The starting design was a 91-residue helical minibinder directed against an M67 family metallopeptidase from Chloroflexota, and it sat with its third helix laid across the target surface. All structures and binding outcomes described here were computed, not measured.

Target sequence: MFSINNEHKQEIISHALEENPNECCGILVGKDGVVDKVRRMTNTAASPYRYDMDPSELMNILDSEYENSENELVAIYHSHTHSEAYPSDTDVRLAPTSFFPDAFYILVSLLDKDNPDVRSFRIEDGIVKEEELGID

Starting binder sequence: SHPSKEEAIEIYANAAVEVMVRHGISRKKAEEVRDEVLRGAKKYDLLPEEASQHLRFLYVRVAKEKGKTADDVKAMSDEGAALYMKRLAEQ

This is the structural model for those sequences.
């Protein structure tokens, strides 16, 4: 079970809407799978069709979060500007090569900008398993 | 002519070896990282941009292991991209 609070969900949606028509990306950090905060990141691809996280920005964020709060990465999120909230072929291929084998993946779809869809997944060895996203 | 996706990934991964060595990482370790990228790219059928993303995250792992900074990771990432583009132009 993976849960966020409404504040976290709204922050992710706001980020996606602000960066549209480009995809946005970022991470959720916390401890023992409990989310503490959303950290926005720069999409270095600057593209409406893919995202690419800046590794130096990620390293700075994770080091700061661990030093200040003992927070670790819990989830990675990004937005789809023109498709459903479901992992793309690229997302599935990259998941097993990530440095974060236990991460949840959160997708935001802006197909309906008035009602953005937010879904979460685990991606294990090419297999997508949708996780019920609990809102606390 | 344009290289295949496998050739492009090899050019990028080999450029990364030279960049890591330039930043004080041993050639042996740099080649281990290169080999990891090439193995992952083959196993998961990665596109060049996907393999380059994987490698840039491996710079984070190497930087942490060798006491380097986030600025070093950015420098290696930028230099790797530049060297890759230069080598592509030489094809």

In binder helix 3, Phe57, Val60 and Ala63 covered a hydrophobic patch formed by target Met53, Pro55, Leu58 and Met59, while His54 and Arg61 met a target loop at Thr97 and Phe99. Binder Glu50, Arg56 and Lys64 formed salt bridges with target Arg93, Asp52 and Asp63, respectively. Binder Tyr44 and Leu46 flanked one end of the interface, and Ala70 and Val73 of helix 4 the other. Below, residues belong to the binder unless identified as the target's.

## Design 1

Glu50 to Pro was predicted to weaken binding. Proline still rested against target Leu94 but lost the salt bridge to target Arg93 and the hydrogen bond to target Thr90. New contacts elsewhere, including a salt bridge from Glu49 to target Arg50, apparently did not compensate.

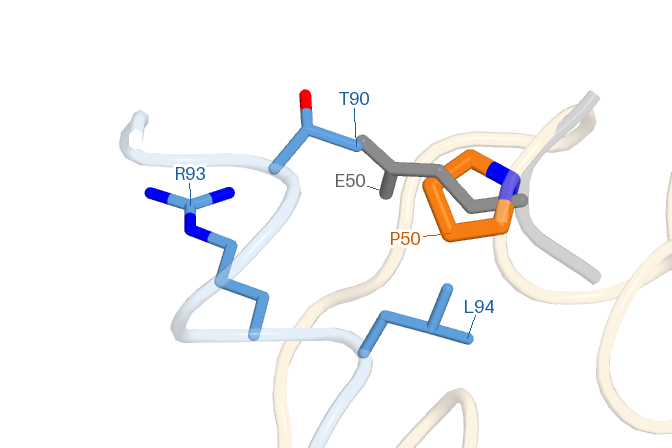
Glu50 to Pro near target Thr90, Arg93 and Leu94, with the old side chain gray, the new one orange and target residues blue. These views use one predicted model apiece and draw its polar contacts as dashes; a bond that most other predictions lack is treated as absent in the text.

## Design 2

Thr69 to Ser was predicted to be neutral, and the starting design remained the running best. Both loop residues only grazed target Met59, suggesting that threonine's methyl group contributed little.

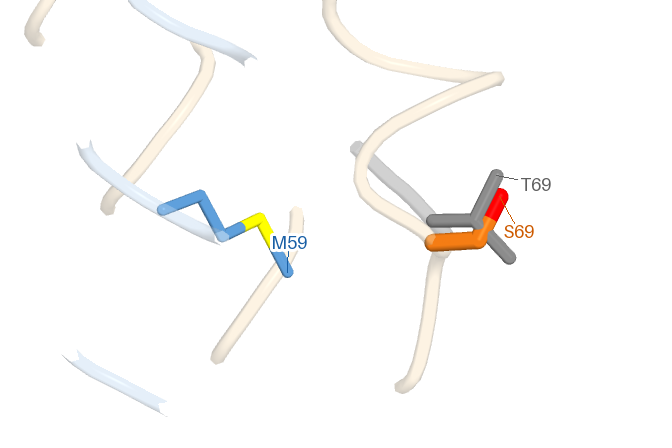
Thr69 to Ser beside target Met59.

## Design 3

Together, Leu46 to Ala and Glu50 to Arg were predicted to impair binding severely. Both original residues had contacted target Arg93, and the mutant could not be placed reliably. Charge repulsion and lost packing were plausible causes, but could not be separated.

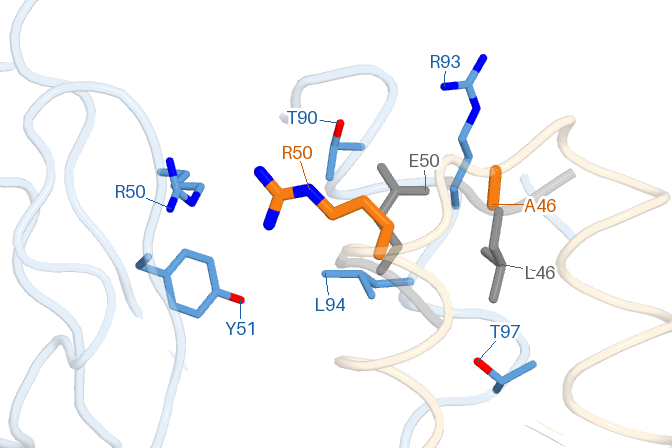
Leu46 to Ala and Glu50 to Arg, with target residues including Thr90, Arg93 and Leu94.

## Design 4

Lys64 to Phe with Met76 to Leu was predicted to strengthen binding. Position 64 exchanged its salt bridge for packing against target Met59, Leu62, Asp63 and Phe99, a largely nonpolar surface suited to an aromatic ring. Position 76 in helix 4 made no consistent target contact either way, and His54 lost a hydrogen bond to the backbone of target Thr97. The ring was the likelier contributor, though neither mutation was tested alone. Both entered the running best.

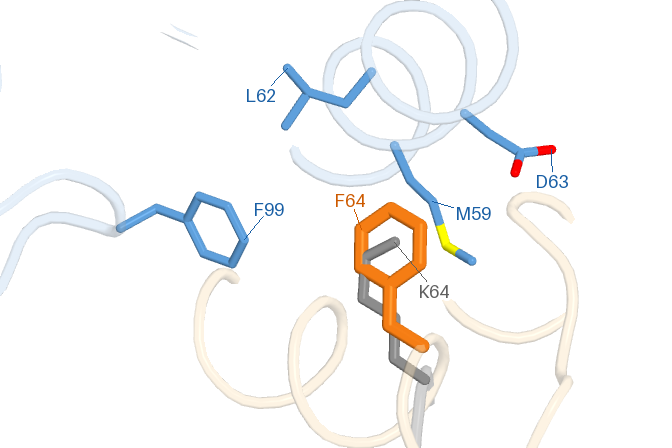
Lys64 to Phe among target Met59, Leu62, Asp63 and Phe99.

## Design 5

In helix 2, Val37 to Ala and Gly40 to Met were jointly predicted to improve binding. Met40 reached target Pro96, providing nonpolar contact where glycine had none, while position 37 stayed off the interface. Arg61 also gained packing against target Phe99 and a hydrogen bond to its backbone. Closer engagement of this target loop may explain the result, and both mutations were carried forward.

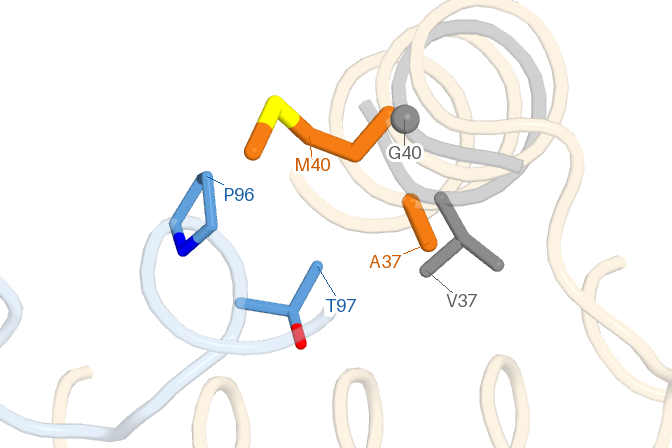
Val37 to Ala and Gly40 to Met, with target Pro96 and Thr97.

## Design 6

The design combining Thr69 to Ile and Val73 to Phe was expected to be a much weaker binder. Valine had fitted against target Pro55, Ser56 and Met59, whereas phenylalanine only brushed target Ser56, and Ile69 made no persistent contact. The ring may have been too bulky, although losing the hydroxyl at position 69 could also have been responsible.

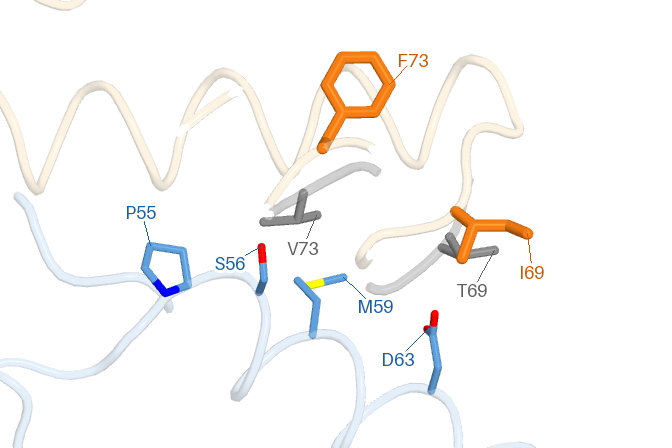
Thr69 to Ile and Val73 to Phe, with target Pro55, Ser56, Met59 and Asp63.

## Design 7

Phe57 to Gln plus Val73 to Ile was predicted to destabilize the complex greatly. Phe57 had spanned target Met53, Pro55, Leu58, Ser98 and Phe99, but glutamine only skimmed target Met53 and Leu58. Because Ile73 kept valine's contacts, the polar replacement at the hydrophobic center was the more probable cause.

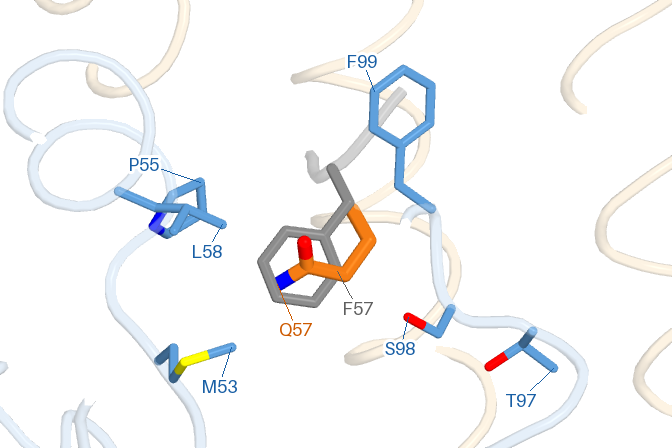
Phe57 to Gln, with target residues including Met53, Leu58 and Phe99.

## Design 8

Lys74 to Arg was predicted to leave binding essentially unchanged. Lysine had scarcely reached target Ser56, whereas Arg74 packed against it, made a backbone hydrogen bond to it and formed a salt bridge with target Asp54. These peripheral polar contacts may only have repaid the cost of displacing water. The mutation was not retained.

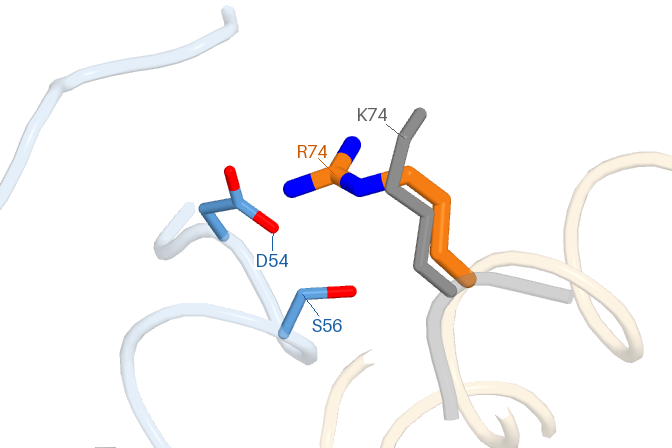
Lys74 to Arg near target Asp54 and Ser56.

## Design 9

Arg61 to Met was predicted to be strongly deleterious. Methionine still lay against target Phe99 but could not donate the hydrogen bond to its backbone, and Leu46 and Phe57 lost contacts with the same target loop. Arginine therefore appeared to supply an anchor that packing alone could not replace.

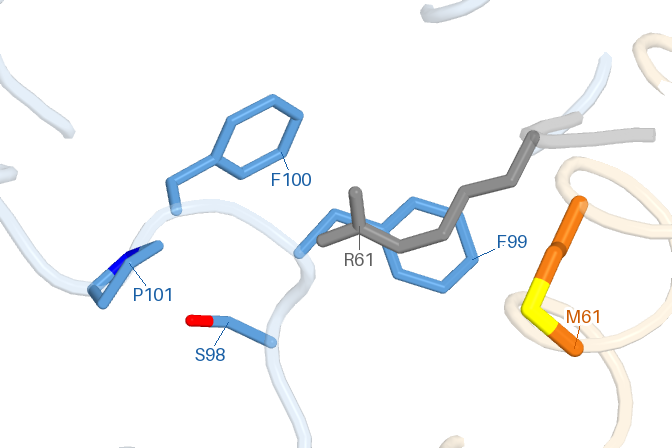
Arg61 to Met beside target Ser98, Phe99, Phe100 and Pro101.

## Design 10

Gly80 to Ala was predicted to be beneficial and joined the running best. Neither residue contacted the target consistently. Elsewhere, the Asp45 backbone gained a hydrogen bond to target Arg93, while Gln53, Ala63 and Ala70 lost contacts. These changes offered no clear explanation, but alanine favors helices more than glycine does and may have steadied helix 4.

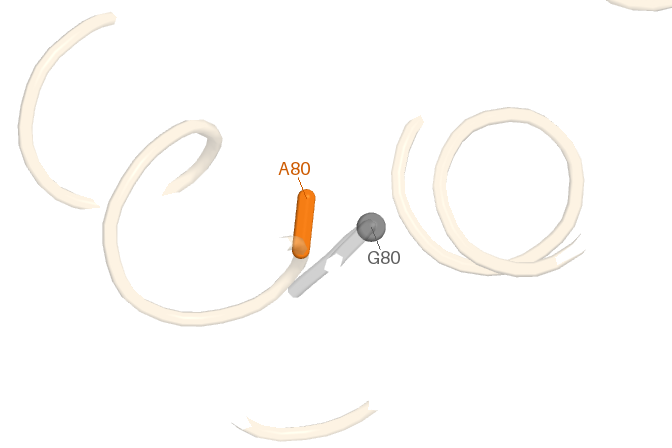
Gly80 to Ala, with no target residue close enough to draw.

## Design 11

With Glu49 to Tyr, the design was expected to be a weaker binder. Tyrosine packed against target Arg50, which glutamate had hardly touched, but the hydrogen bond from Asp45 to target Arg93 disappeared. Negative charge near these arginines may have been worth more than added packing.

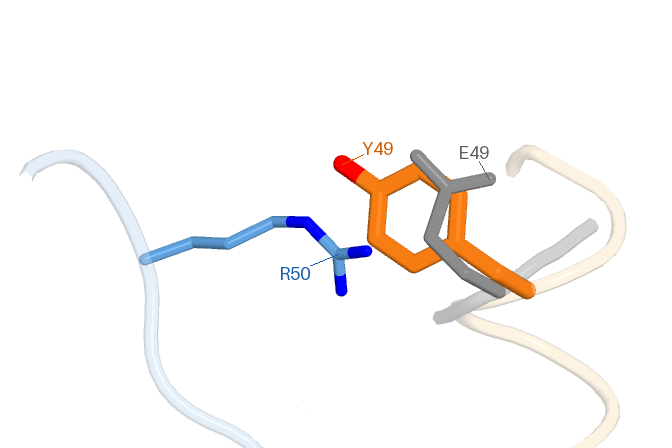
Glu49 to Tyr beside target Arg50.

## Design 12

His54 to Leu was predicted to weaken binding sharply. Histidine had rested on target Thr97, and no reliable arrangement of the mutant complex emerged. A flat, polar ring may suit this loop better than a branched hydrocarbon, although there were no mutant contacts to confirm this.

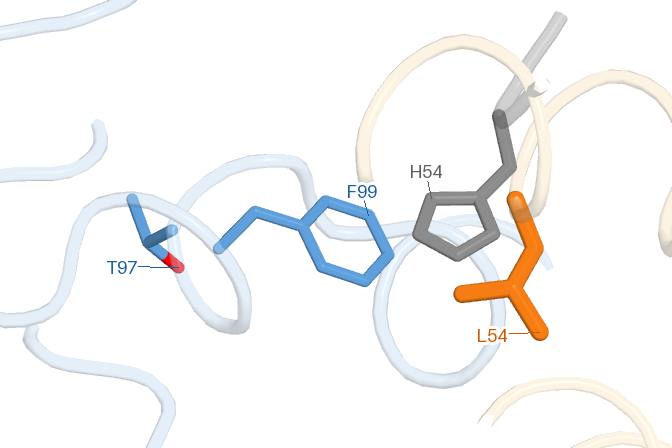
His54 to Leu, with target Thr97 and Phe99.

## Design 13

Asp45 to Met was predicted to impair binding greatly. The backbone hydrogen bond to target Arg93 vanished, as did some packing by Phe57, Val60 and Phe64. Since that bond had not involved the side chain, aspartate may have acted by shaping the binder loop.

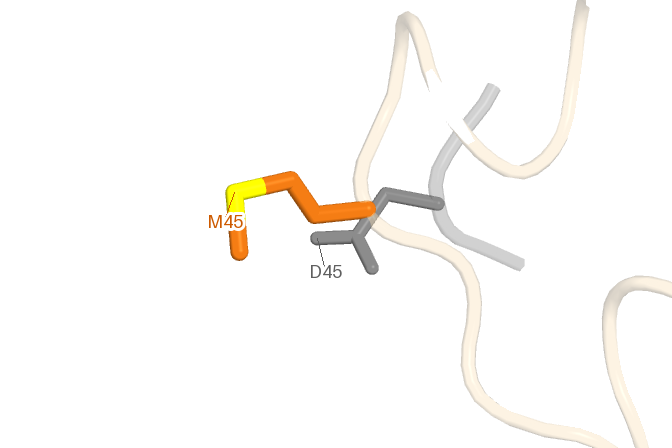
Asp45 to Met, with no target residue within drawing distance.

## Design 14

Pairing Leu46 to Ile with Ala70 to Gly was predicted to be highly deleterious. Position 46 moved from target Thr97 to target Arg93, and glycine kept only a glancing contact with target Met59, where alanine had packed. The hydrogen bonds from Asp45 and Arg61 were also lost. Altered loop packing, a more flexible helix 4, or both could account for this.

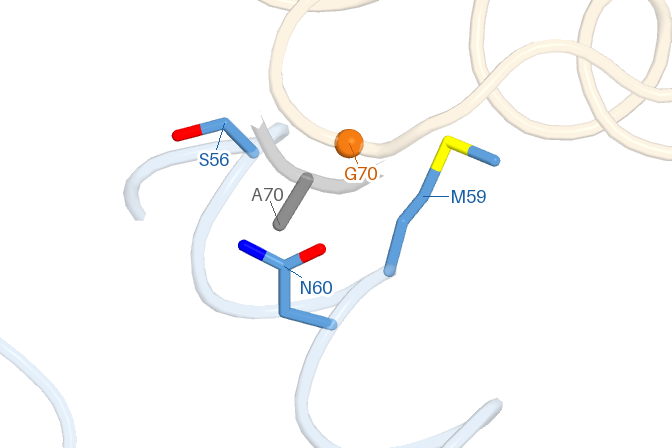
Ala70 to Gly near target Ser56, Met59 and Asn60.

## Design 15

Val60 to Ser was predicted to destabilize the complex severely. Valine had contacted target Pro55, Met59 and Phe99; serine kept only the proline contact, and the binder shifted on the target. A small polar group probably could not fill this hydrophobic site.

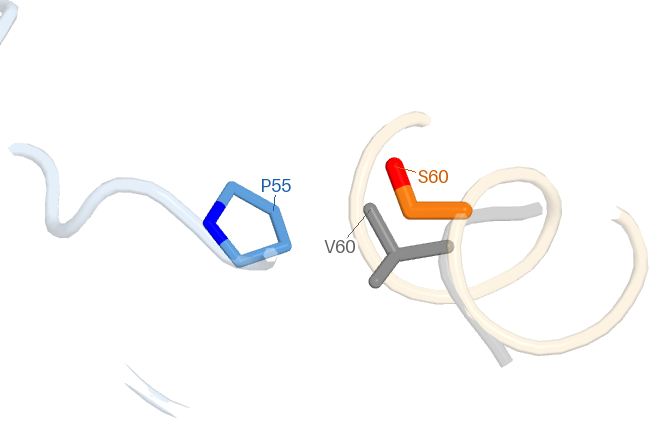
Val60 to Ser beside target Pro55, with the old binder superimposed on the new pose.

## Design 16

Phe64 to Met was predicted to impair binding. The ring had reached target Met59, Leu62 and Tyr66, whereas methionine packed only against target Met59. This single mutation suggested that the broad aromatic surface mattered beyond hydrophobicity alone.

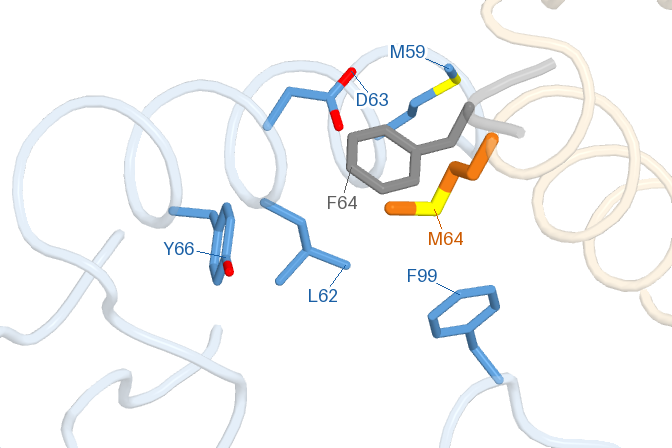
Phe64 to Met, with target residues including Met59, Leu62 and Tyr66.

## Design 17

For Glu50 to Asp, the predicted effect was neutral. The shorter acid stayed against target Leu94 and switched its salt bridge from target Arg93 to target Arg50, suggesting that either arginine could serve as a partner. The running best kept Glu50.

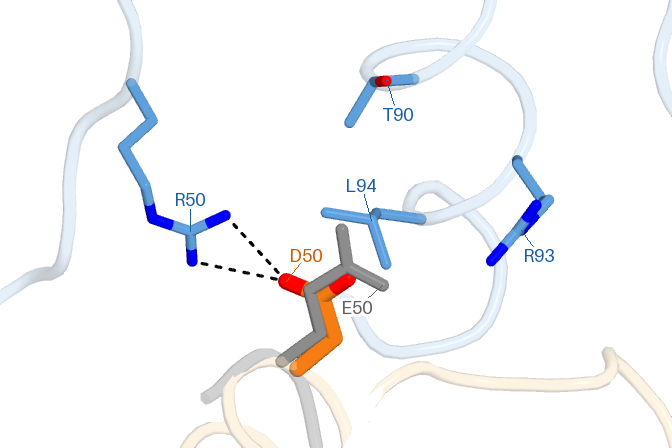
Glu50 to Asp among target Arg50, Thr90, Arg93 and Leu94.

## Design 18

Phe64 to Ile with Val73 to Pro was expected to give a far weaker binder. Both original residues had packed along the target helix bearing Met59, and the mutant had no dependable placement. Loss of the ring and distortion of helix 4 by proline were both possible causes.

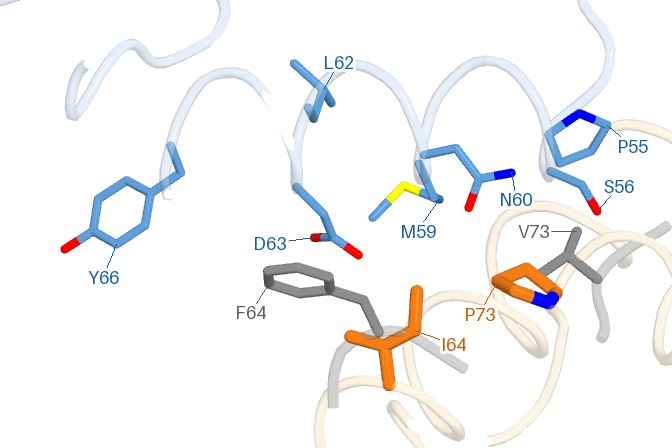
Phe64 to Ile and Val73 to Pro, with target residues including Pro55, Met59, Leu62 and Tyr66.

## Design 19

Thr69 to Tyr was predicted to weaken binding greatly. Threonine's marginal contact with target Met59 disappeared, and Gln53, Phe57 and Phe64 lost some contacts, although the first two gained others. Given that serine was tolerated and the isoleucine-containing design fared poorly, a small hydroxyl-bearing residue here may cap the start of helix 4.

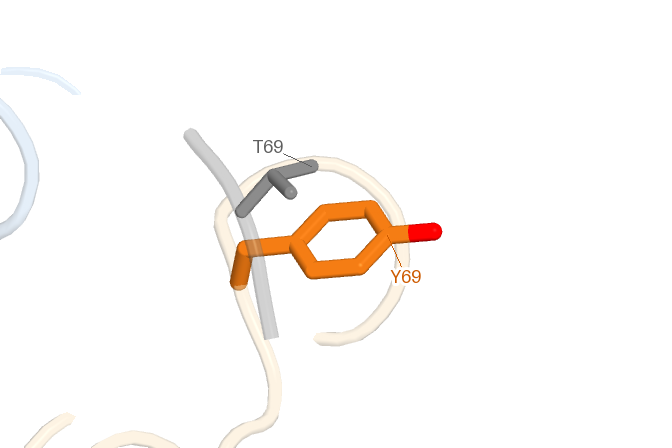
Thr69 to Tyr, with no target residue near enough to show.

## Final design and target preferences

Design 10 was the overall best and was expected to be a much stronger binder than the starting design. It carried Val37 to Ala, Gly40 to Met, Lys64 to Phe, Met76 to Leu and Gly80 to Ala.

Final binder sequence: SHPSKEEAIEIYANAAVEVMVRHGISRKKAEEVRDEALRMAKKYDLLPEEASQHLRFLYVRVAFEKGKTADDVKALSDEAAALYMKRLAEQ

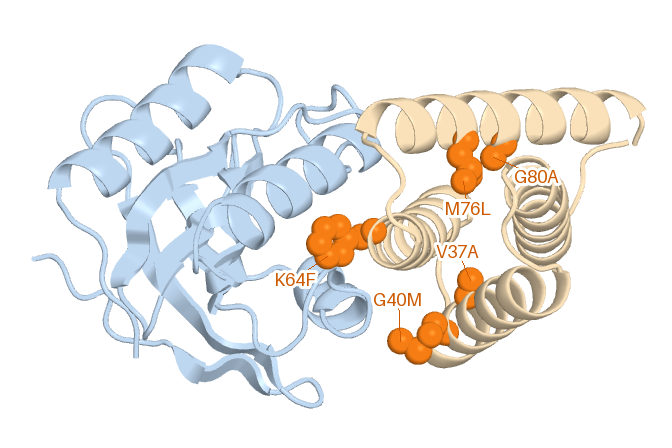
The final complex, with the target pale blue, the binder pale orange and side chains that differ from the start as orange spheres.

The predictions favored a hydrophobic face on helix 3: an aromatic ring at position 57 against target Met53, Leu58 and Phe99, valine at 60 against target Pro55 and Met59, and another ring at 64 reaching target Leu62 and Tyr66. Compact Ala70 and Val73 bordered this face, and Met40 covered target Pro96, though these positions, like 57, were changed only in pairs. The favored polar residues were an acid at 50 near the target arginines, histidine at 54 against target Thr97, and arginine at 61 bonding to the backbone of target Phe99.

The predictions also favored Asp45, threonine or serine at 69, and Ala80, probably because they support the binder's own shape. They argued against polar residues in the hydrophobic center, nonpolar replacements at 54 and 61, removal of the acids at 49 and 50, and bulky residues in the loop before helix 4.